# Antibody replacements against a Pseudooceanicola DUF6455 protein

The antibody Fv described here covers a largely helical surface of a DUF6455 domain-containing protein from Pseudooceanicola. Hydrophobic and charged side chains share this surface, which extends onto the target's N-terminal segment and neighboring loops.

Target sequence: MPKLGHIHTHLNLVRRMGQATGVDLSEAMQAGQVTSPEWAEMVTNCRGCACADSCRGWLDQQSLAGRTDRAPDYCENTATFARLARVAAE

Starting Fv: VH: EVQLVESGGGLVQPGGSLRLSCAASGFTDSLKWANWVRQAPGKGLEWVGQIFKEKSGVTTHYAESVKGRFTISRDDSKNSLYLQMNSLKTEDTAVYYCARVNSGQASVDYWGQGTTVTVSS VL: DIVMTQTPLSLSVTPGQPASISCKSSQSLVYDGFFRYFNWVLQKPGQSPQRLIYEISNRASGVPDRFSGSGSGTDFTLKISRVEAEDVGVYYCMQTVDDLTFGQGTKLEIK

Here is the predicted structure of the unmutated complex.
């Protein structure tokens, strides 16, 4: 029975994607750069993603190679991470 | 001005089929996560199934009581959701509601008015 | 499968008096101390269900402040500080973790 992915799994994937793209989501929340509803929506977007295995593999490569400029195009949160990365660079 | 409107209910014999529609209007964002919920006469609310759409695809998920008989689909050009009901049973008699989930608030923020399905000989 | 157990199933209240409805879930609906997948829904006589409380304690738009929600990971409470005639209907607790699962409902009546 296909369901949305497990919450803790996808919370971790969202946080790892932030780290890989130069976004600390805890800091962004404290700074008001991501709101509580946006955070919940990011997790839900990730839970619905069909590409979780590809995402994990990509993230494993990034932890060896260091930070990158952007999330992969298949990421359901690509636009949000791009916005947050721009705000973090200022 | 935000509305969900169900239609297509009626009287049908056991073993028959019926297709319900849910037309969405007034939404400024894409209708992403929606559910069908039913209520048998004098009973509580019962989840029937859901549809979730992202750029990676469409996911559907059903209650065991309807799995294999009911199918949820969408037509984005008409901003509509559908419930195809096959092999209907008398226990499928209910008011059927379309419900939108707001993922940022983890809740159903809009319900339709409901459409009535009666399965009897 | 998450089971939602609601008590009482029926409640008869004199206008102006408080009311309290409890709901227990078979597993935690609070994740990482932040994500809260618990809701209260009201269905007034002859009407569709409507959102009442979301994320345990947030009132939906237009819901009077005499309604309040509280709870922990598995135990949740809806309180009405002073019941009014317009509050009659059936109150459902609902989880939104995966599918939607409802309690049996609590019918609120005026005596």
């Amino acid at each position: 029975m296909p369901k949305l992915g497990h919450i803790h799994t996808h919370l971790n994937l969202v946080r790892r994607m932030g780290q890989a793209t130069g976004v600390d989501l805890s800091e962004a929340m404290q700074a008001g750069q991501v709101t509580s509803p946006e955070w919940a929506e990011m997790v839900t977007n990730c839970r619905g993603c069909a590409c979780a295995d590809s995402c994990r593999g990509w993230l494993d490569q990034q932890s060896l190679a260091g930070r990158t400029d952007r999330a992969p195009d298949y990421c359901e949160n690509t636009a949000t991470f791009a916005r947050l990365a721009r705000v973090a660079a200022e | 001005e935000v509305q969900l409107v169900e239609s297509g209910g009626g009287l049908v014999q056991p073993g028959g089929s019926l297709r319900l529609s849910c037309a969405a209007s007034g939404f400024t964002d894409s209708l992403k996560w929606a559910n069908w919920v039913r209520q048998a006469p004098g009973k509580g609310l019962e989840w029937v199934g859901q549809i979730f759409k992202e750029k990676s695809g469409v996911t559907t998920h059903y209650a065991e009581s309807v799995k294999g008989r009911f199918t949820i689909s969408r037509d984005d050009s008409k901003n509509s959701l559908y419930l195809q009901m096959n092999s209907l049973k008398t226990e499928d008699t209910a008011v059927y509601y379309c419900a939108r989930v707001n993922s940022g608030q983890a809740s159903v923020d809009y319900w339709g008015q409901g459409t009535t399905v009666t399965v009897s000989s | 499968d998450i089971v939602m157990t609601q008590t009482p199933l029926s409640l008869s209240v004199t206008p102006g008096q408080p009311a309290s409805i409890s709901c227990k879930s078979s597993q935690s609906l609070v994740y990482d101390g932040f994500f809260r997948y618990f809701n209260w829904v009201l269905q007034k006589p002859g009407q569709s269900p409507q959102r009442l409380i979301y994320e345990i304690s947030n009132r939906a738009s237009g819901v009077p402040d005499r309604f309040s929600g509280s709870g922990s990971g598995t135990d949740f409470t809806l309180k009405i500080s002073r019941v009014e005639a317009e509050d009659v209907g059936v109150y459902y607790c609902m989880q939104t973790v995966d599918d939607l699962t409802f309690g049996q409902g609590t019918k609120l009546e005026i005596k």

All structures are modeled, and every effect on binding is a computed estimate that no experiment has tested.

Binder residues carry H: for the heavy chain or L: for the light chain, and residues without a prefix belong to the target. Numbering is sequential along each chain and follows no antibody scheme. Each trial modifies, and is compared with, the working design, meaning the best one so far.

## 1. H:F52N

H:Phe52 in CDR-H2 rests against target Leu4, Thr44 and Gly48, and this trial exchanges it for asparagine. Predicted binding is greatly reduced, so the starting Fv remains the working design. The variant cannot be placed reliably on the target, which leaves its contacts unknown. A small polar amide is probably a poor substitute for the ring's broad nonpolar face.

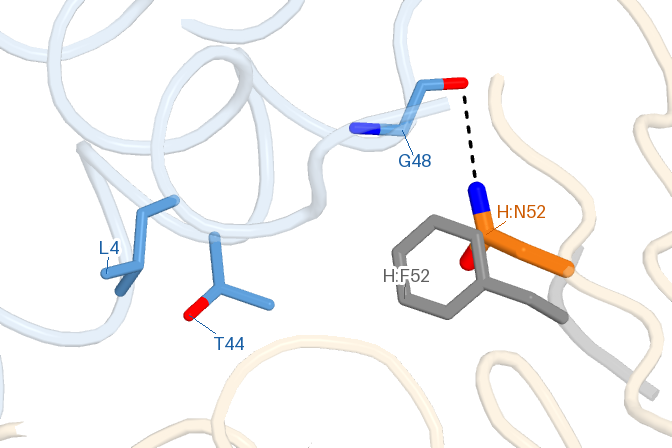
H:F52N with the old side chain in gray, the new one in orange, and target Leu4, Thr44 and Gly48 in blue. The close-ups each come from a single predicted structure, whose polar contacts are dashed; the description keeps to bonds found in a majority of the models.

## 2. H:S56V

Valine replaces H:Ser56, a CDR-H2 residue that hydrogen-bonds to Glu76 and the backbone of Ala50. Predicted binding is essentially unchanged, and serine stays. Valine gives up those bonds and lies against Cys51 and Tyr74. Elsewhere, H:Lys32 pairs with Glu76, H:Trp47 and H:His61 gain contacts with Lys3, and H:Phe52 loses Leu4. The gains and losses may roughly cancel.

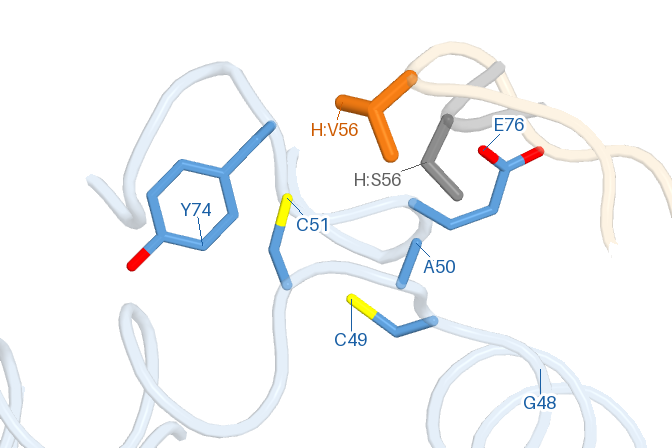
H:S56V near target Ala50, Cys51, Tyr74 and Glu76.

## 3. H:G104M

H:Gly104 in CDR-H3, which only grazes Pro37, Ala40 and Glu41, becomes methionine. The predicted effect is strongly negative, and the replacement is dropped. No dependable model of the complex emerges. There may be little room for a side chain beside this helix, or the loop may need glycine's backbone freedom.

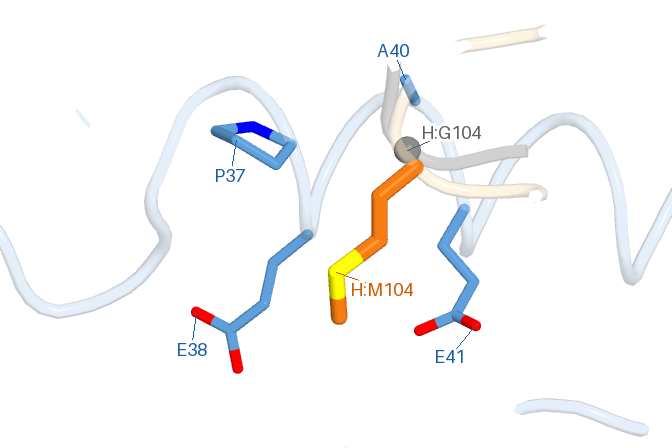
H:G104M beside target Pro37, Glu38, Ala40 and Glu41.

## 4. H:F52V

This trial puts valine in place of the H:Phe52 ring that covers Leu4, Thr44 and Gly48. Predicted binding is sharply reduced, and phenylalanine is retained. The modeled arrangement is again too uncertain to interpret. Since valine is nonpolar, hydrophobicity alone seems insufficient here, and the ring's reach and flat shape probably matter.

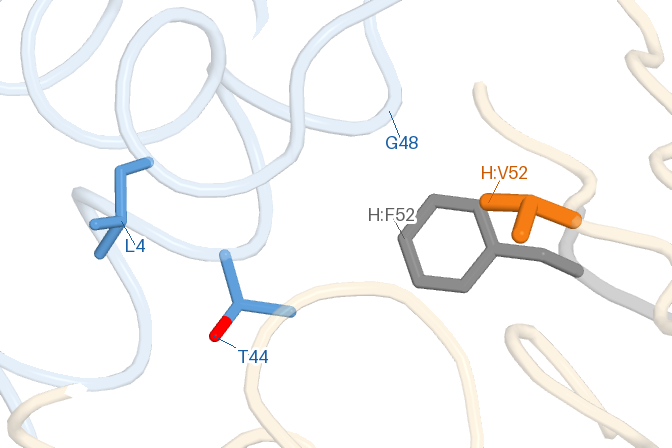
H:F52V with target Leu4, Thr44 and Gly48.

## 5. L:D32S

L:Asp32 in CDR-L1 touches Leu11 and forms a salt bridge with Arg15. With serine in its place, predicted binding is about the same, and the working design keeps aspartate. Serine makes only glancing contact with His8 and Leu11. The salt bridge may contribute little overall, as is common when water competes for the charges.

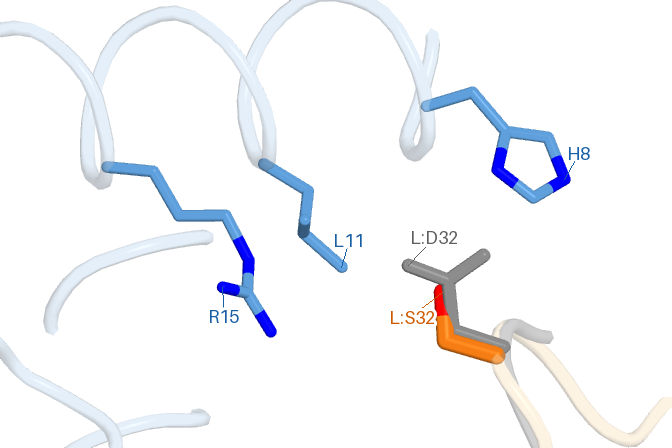
L:D32S near target His8, Leu11 and Arg15.

## 6. L:F35L

Leucine replaces L:Phe35 of CDR-L1, which sits on a hydrophobic patch formed by Leu11, Trp39, Ala40 and Val43. Predicted binding is improved, and L:F35L enters the working design. Leucine reaches the same residues, while L:Asp32 gains a hydrogen bond to Trp39 and L:Phe34 loses contact with Ser36. The smaller side chain may let the loop settle more comfortably while keeping the patch covered.

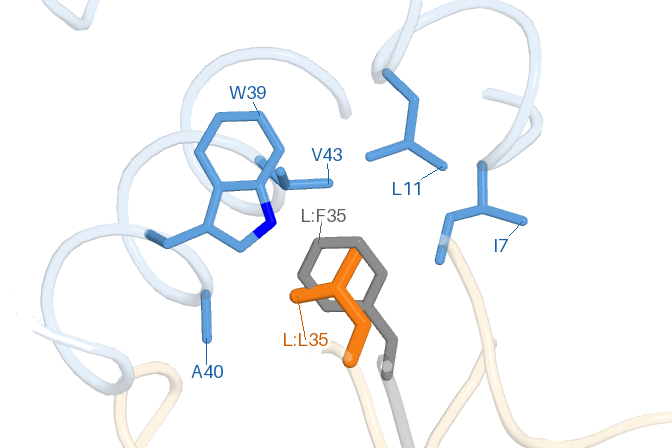
L:F35L among target Ile7, Leu11, Trp39, Ala40 and Val43.

## 7. H:G104N

Asparagine is tried at H:Gly104, where contact with Pro37, Ala40 and Glu41 is faint. The predicted effect is large and negative, so glycine stays. Asparagine leans on Pro37 and hydrogen-bonds to Glu41. L:Asp98 and L:Asp99 gain contacts with Lys3, but L:Leu35 loses Leu11. With both methionine and asparagine disfavored, a constraint on space or loop shape seems likelier than one on polarity.

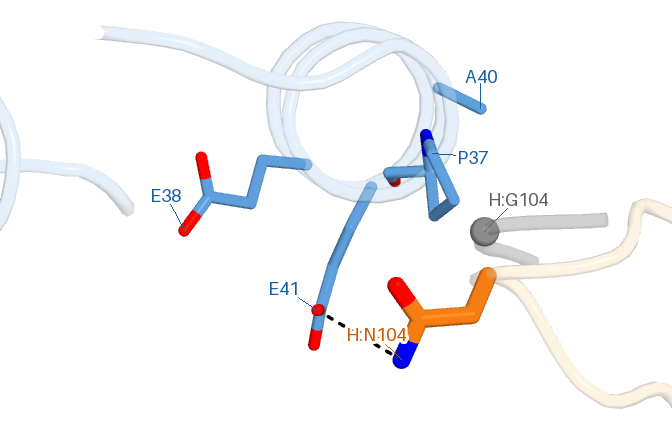
H:G104N beside target Pro37, Glu38, Ala40 and Glu41.

## 8. L:L35F + L:L100I

L:Leu35, on Leu11, Trp39, Ala40 and Val43, reverts to phenylalanine, while L:Leu100 in CDR-L3, which has no stable target contact, becomes isoleucine. Predicted binding is reduced, and neither is kept. Phenylalanine covers the same patch, and isoleucine gains no partner. The L:Asp32 hydrogen bond to Trp39 disappears, as does the salt bridge from L:Asp98 to Arg47. Trial 6 suggests that the reversion contributes, but isoleucine's share is unknown.

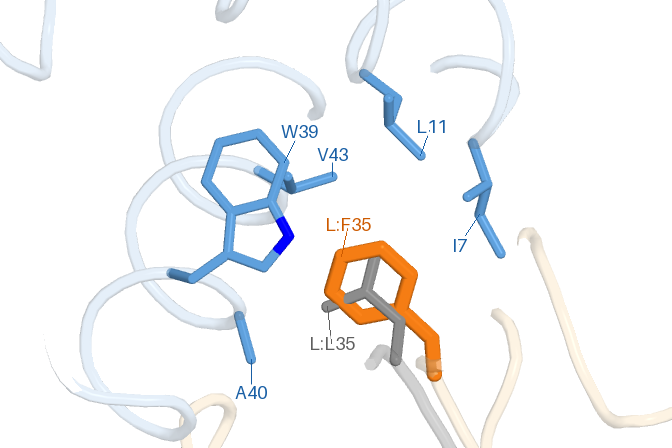
L:L35F among target Ile7, Leu11, Trp39, Ala40 and Val43.

## 9. H:F52W

H:Phe52, in contact with Leu4, Thr44 and Gly48, is enlarged to tryptophan. Predicted binding is greatly reduced, and the working design stands. Tryptophan meets the same residues, so the contacts do not explain the loss. Taken with asparagine and valine, the result suggests a site closely matched to phenylalanine's size and shape.

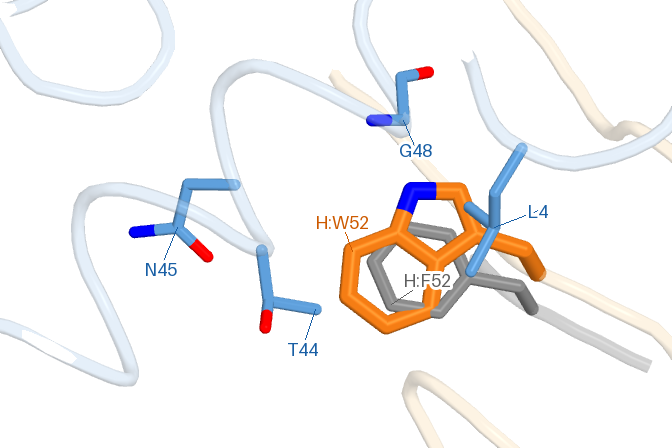
H:F52W with target Leu4, Thr44, Asn45 and Gly48.

## 10. H:S103K + L:D32W

Lysine replaces H:Ser103, which lies against Thr44 from CDR-H3, and tryptophan replaces L:Asp32, which engages Leu11, Arg15 and Trp39. Their predicted effect is strongly negative, and both are discarded.

Lysine reaches Glu41 and Thr44 and hydrogen-bonds to Asn45, while H:Lys32 and H:Glu54 lose Asn45 and H:Glu54 also loses its bond to the Cys49 backbone. Tryptophan keeps aspartate's neighbors without its salt bridge or hydrogen bond. These polar losses may outweigh new contacts from L:Phe34 to Trp39 and L:Asp99 to Lys3, though neither replacement can be singled out.

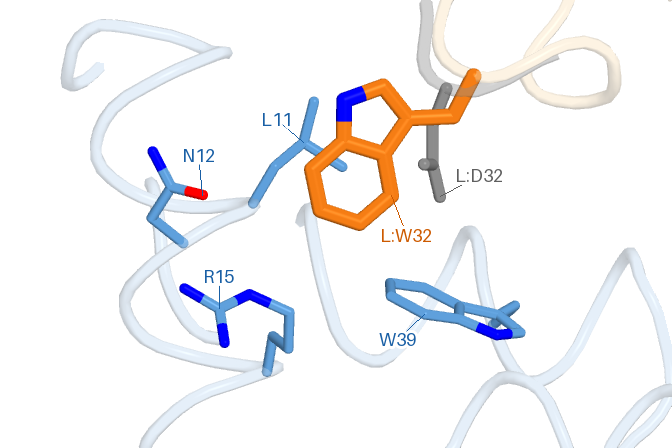
L:D32W near target Leu11, Asn12, Arg15 and Trp39.

## 11. H:A106L

H:Ala106 in CDR-H3 makes no lasting contact with the target and is changed to leucine. The predicted effect is positive, and H:A106L is carried forward. The longer side chain reaches Ala40, on the patch that L:Leu35 also covers. It probably buries more nonpolar surface, using space left open by the target's small alanine.

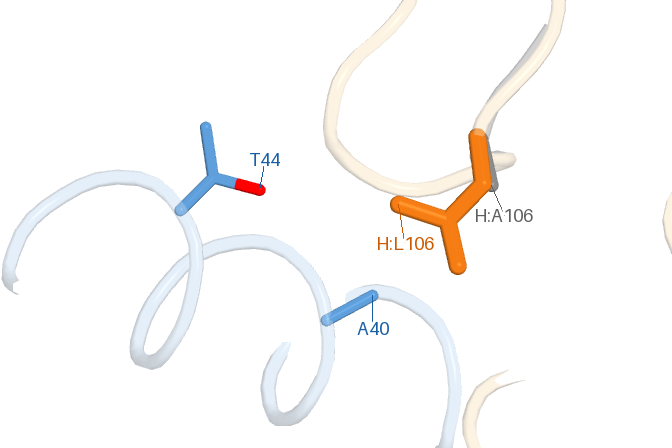
H:A106L with target Ala40 and Thr44.

## 12. H:S56Y + L:V97L

H:Ser56, hydrogen-bonded to Ala50 and Glu76, becomes tyrosine. L:Val97 in CDR-L3, which touches Ile7 and bonds to Arg47 through its own backbone, becomes leucine. Predicted binding is improved, and both join the working design.

Tyrosine trades serine's bonds for packing against Cys51 and Tyr74, and leucine preserves valine's contacts. H:Glu54 loses its contacts with Asn45, Gly48 and Cys49. Either larger side chain could bury more surface, so the credit belongs to the pair. In trial 2, H:Val56 reaches the same target residues as tyrosine without a net gain.

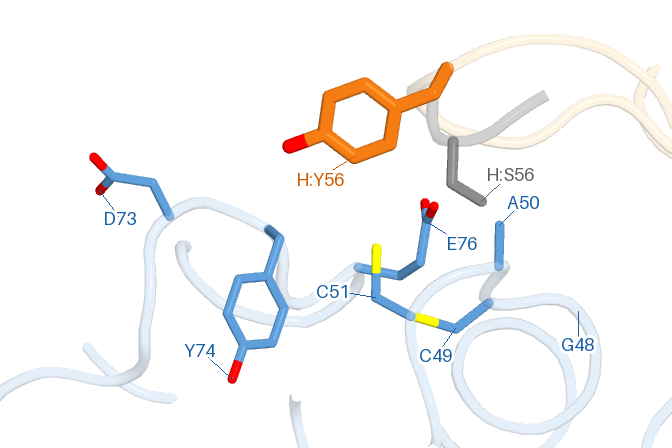
H:S56Y near target Ala50, Cys51, Tyr74 and Glu76.

## 13. L:G33E

Glutamate replaces L:Gly33, a CDR-L1 residue with no persistent target partner. Predicted binding is practically unchanged, and the replacement is not adopted. Glutamate finds no partner either, which suggests that this position lies outside the contact surface.

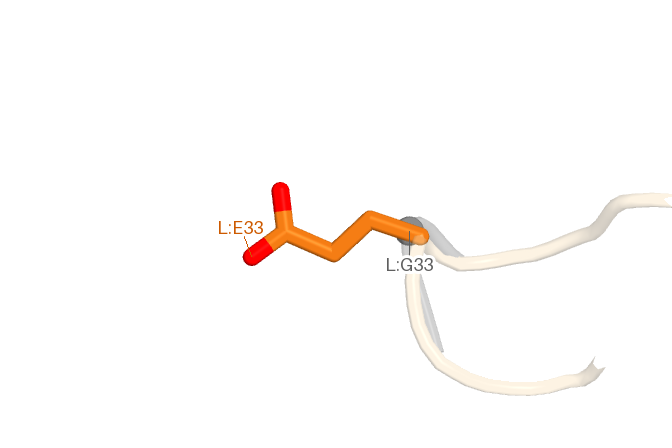
L:G33E, with no target residue near enough to be drawn.

## 14. L:D32T + L:L35F

L:Asp32, which contacts Leu11, Arg15 and Trp39, becomes threonine, and L:Leu35, now resting on Trp39, Ala40 and Val43, becomes phenylalanine. The predicted effect is negative, and the pair is set aside.

Threonine retains only Leu11, while phenylalanine gains Leu11 and gives up Val43. L:Asp98 loses a salt bridge to Lys3, although the heavy chain gains contacts with Lys3 and Glu76. The result fits the earlier preference for L:Leu35, but losing aspartate's polar bonds may also matter.

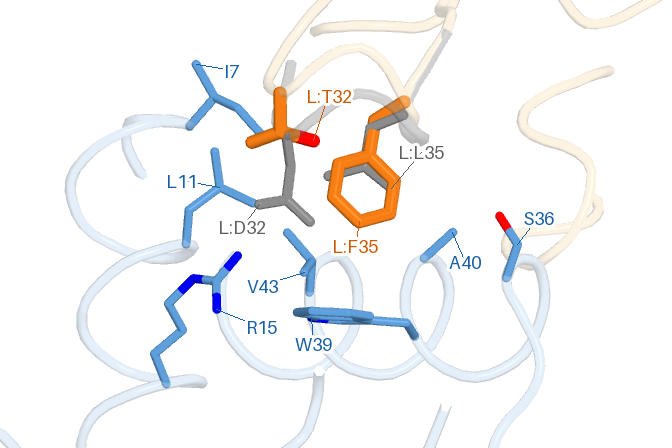
L:D32T + L:L35F with target Leu11, Arg15, Trp39, Ala40 and Val43.

## 15. H:E54D + H:S103G

H:Glu54 in CDR-H2, close to the like-charged Glu76, is shortened to aspartate, and H:Ser103, against Thr44, becomes glycine. Predicted binding is reduced, so neither is carried forward. Aspartate hydrogen-bonds to the Ala50 backbone but now touches Glu76, and glycine exchanges packing on Thr44 for a backbone hydrogen bond to it. Charge repulsion or a looser CDR-H3 could be responsible, and this trial cannot separate them.

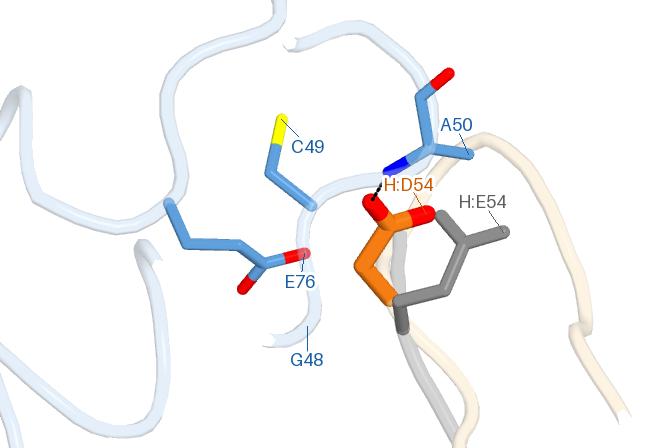
H:E54D near target Gly48, Cys49, Ala50 and Glu76.

## 16. L:Y37E

L:Tyr37 in CDR-L1 lies against Ile7 and is exchanged for glutamate. This has a negative predicted effect, and tyrosine stays. Glutamate leaves Ile7 and merely brushes Arg47, forming no salt bridge with it. Uncovering the nonpolar isoleucine probably costs more than is recovered by a new pairing of H:Lys32 with Glu76.

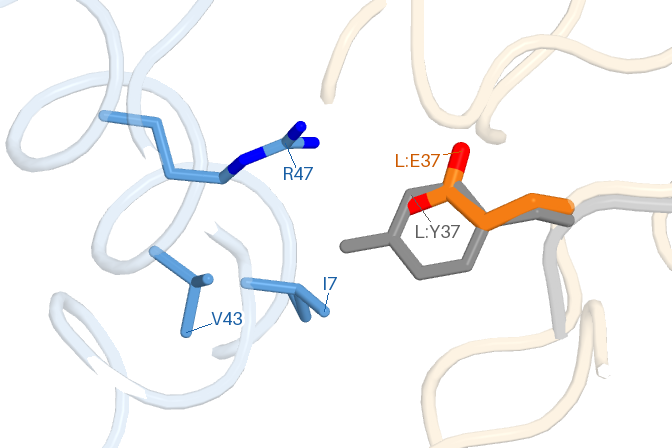
L:Y37E with target Ile7, Val43 and Arg47.

## 17. H:L106V + L:D99T

Valine replaces H:Leu106, which contacts Ala40, and threonine replaces L:Asp99 of CDR-L3, which just skims Lys3. Predicted binding is reduced, leaving the working design as it is. Valine scarcely reaches Ala40 and Thr44. Threonine settles against Lys3, but L:Asp98 loses its salt bridge there. A need for leucine's length would agree with trial 11, although the lost ion pair is another possible cause.

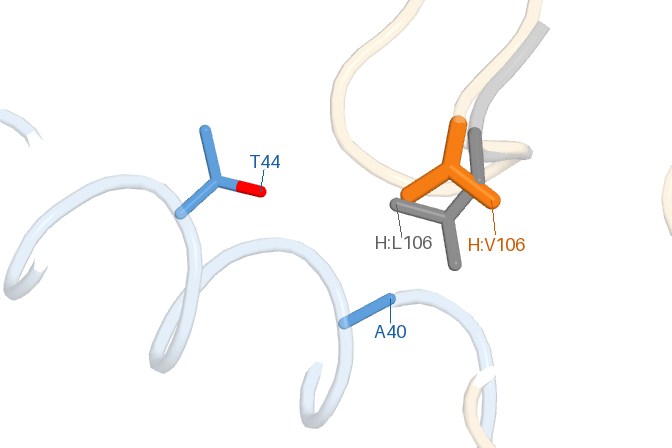
H:L106V with target Ala40 and Thr44.

## 18. L:L35W + L:L97D

L:Leu35, on Trp39, Ala40 and Val43, becomes tryptophan, and L:Leu97, which touches Ile7 and bonds to Arg47 through its backbone, becomes aspartate. The predicted effect is strongly negative, and both are rejected.

Tryptophan gains Leu11 but misses Val43. Nearby, H:Leu106 loses Ala40, and L:Asp32 loses Leu11 and Arg15. L:Asp97 keeps leucine's contacts, which places a charge against Ile7. Crowding by the large ring and the cost of shielding that charge from water are both plausible causes.

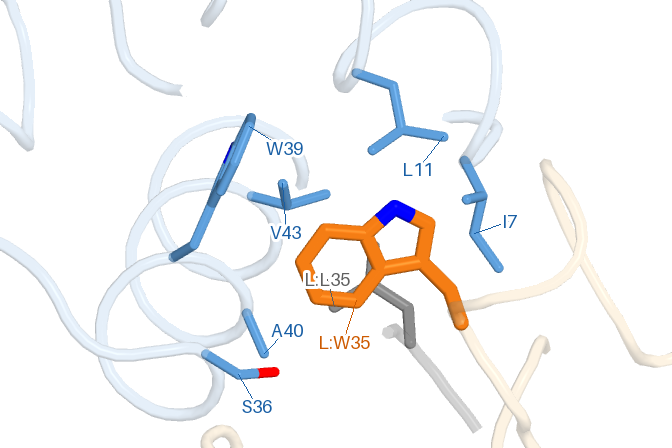
L:L35W among target Ile7, Leu11, Trp39, Ala40 and Val43.

## The resulting design

The best design overall comes from trial 12 and carries H:S56Y + H:A106L + L:F35L + L:V97L. Its predicted binding is greatly improved over the start, and its interface is modeled with confidence.

Final Fv: VH: EVQLVESGGGLVQPGGSLRLSCAASGFTDSLKWANWVRQAPGKGLEWVGQIFKEKYGVTTHYAESVKGRFTISRDDSKNSLYLQMNSLKTEDTAVYYCARVNSGQLSVDYWGQGTTVTVSS VL: DIVMTQTPLSLSVTPGQPASISCKSSQSLVYDGFLRYFNWVLQKPGQSPQRLIYEISNRASGVPDRFSGSGSGTDFTLKISRVEAEDVGVYYCMQTLDDLTFGQGTKLEIK

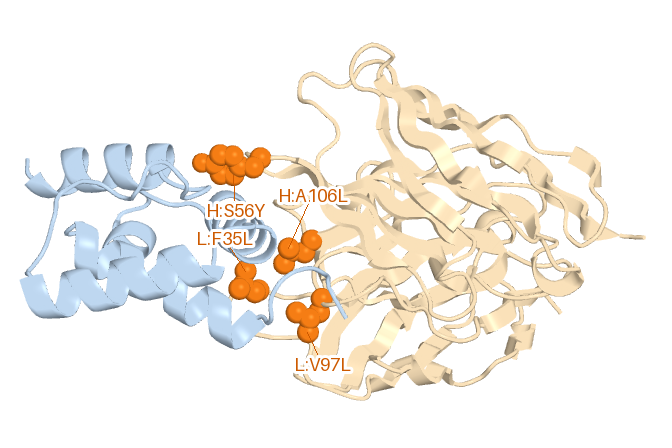
The whole final complex, with the target in pale blue, the binder in pale orange, and side chains that differ from the start as orange spheres.

## What the predictions favor on this target

On the target's helices, the predictions favor well-fitted nonpolar side chains. L:Leu35 suits the patch around Trp39, Ala40 and Val43 better than phenylalanine, and H:Leu106 has the length to reach Ala40. Ile7 is better served by L:Tyr37 than by glutamate. H:Tyr56 on Cys51 and Tyr74 and L:Leu97 on Ile7 are favored as a pair, with their separate contributions unresolved.

The clearest preferences are for H:Phe52 over Leu4, Thr44 and Gly48, and for H:Gly104, whose backbone bonds to Glu41 in the final model. Every alternative tried at either position greatly reduces predicted binding.

Polar contacts complete the modeled interface: H:Lys32 with Asn45, H:Lys55 with the loop from Asp73 to Glu76, L:Asp32 with Arg15 and Trp39, and L:Asp98 with Lys3. Their individual value is less certain, and serine can stand in for L:Asp32 in the starting Fv.

The predictions argue against resizing H:Phe52, adding a side chain at H:Gly104, putting aromatic bulk at L:Leu35, or making the residues that cover Ile7 acidic. They favor preserving close fit, since several variants gain a hydrogen bond or salt bridge and still show reduced predicted binding.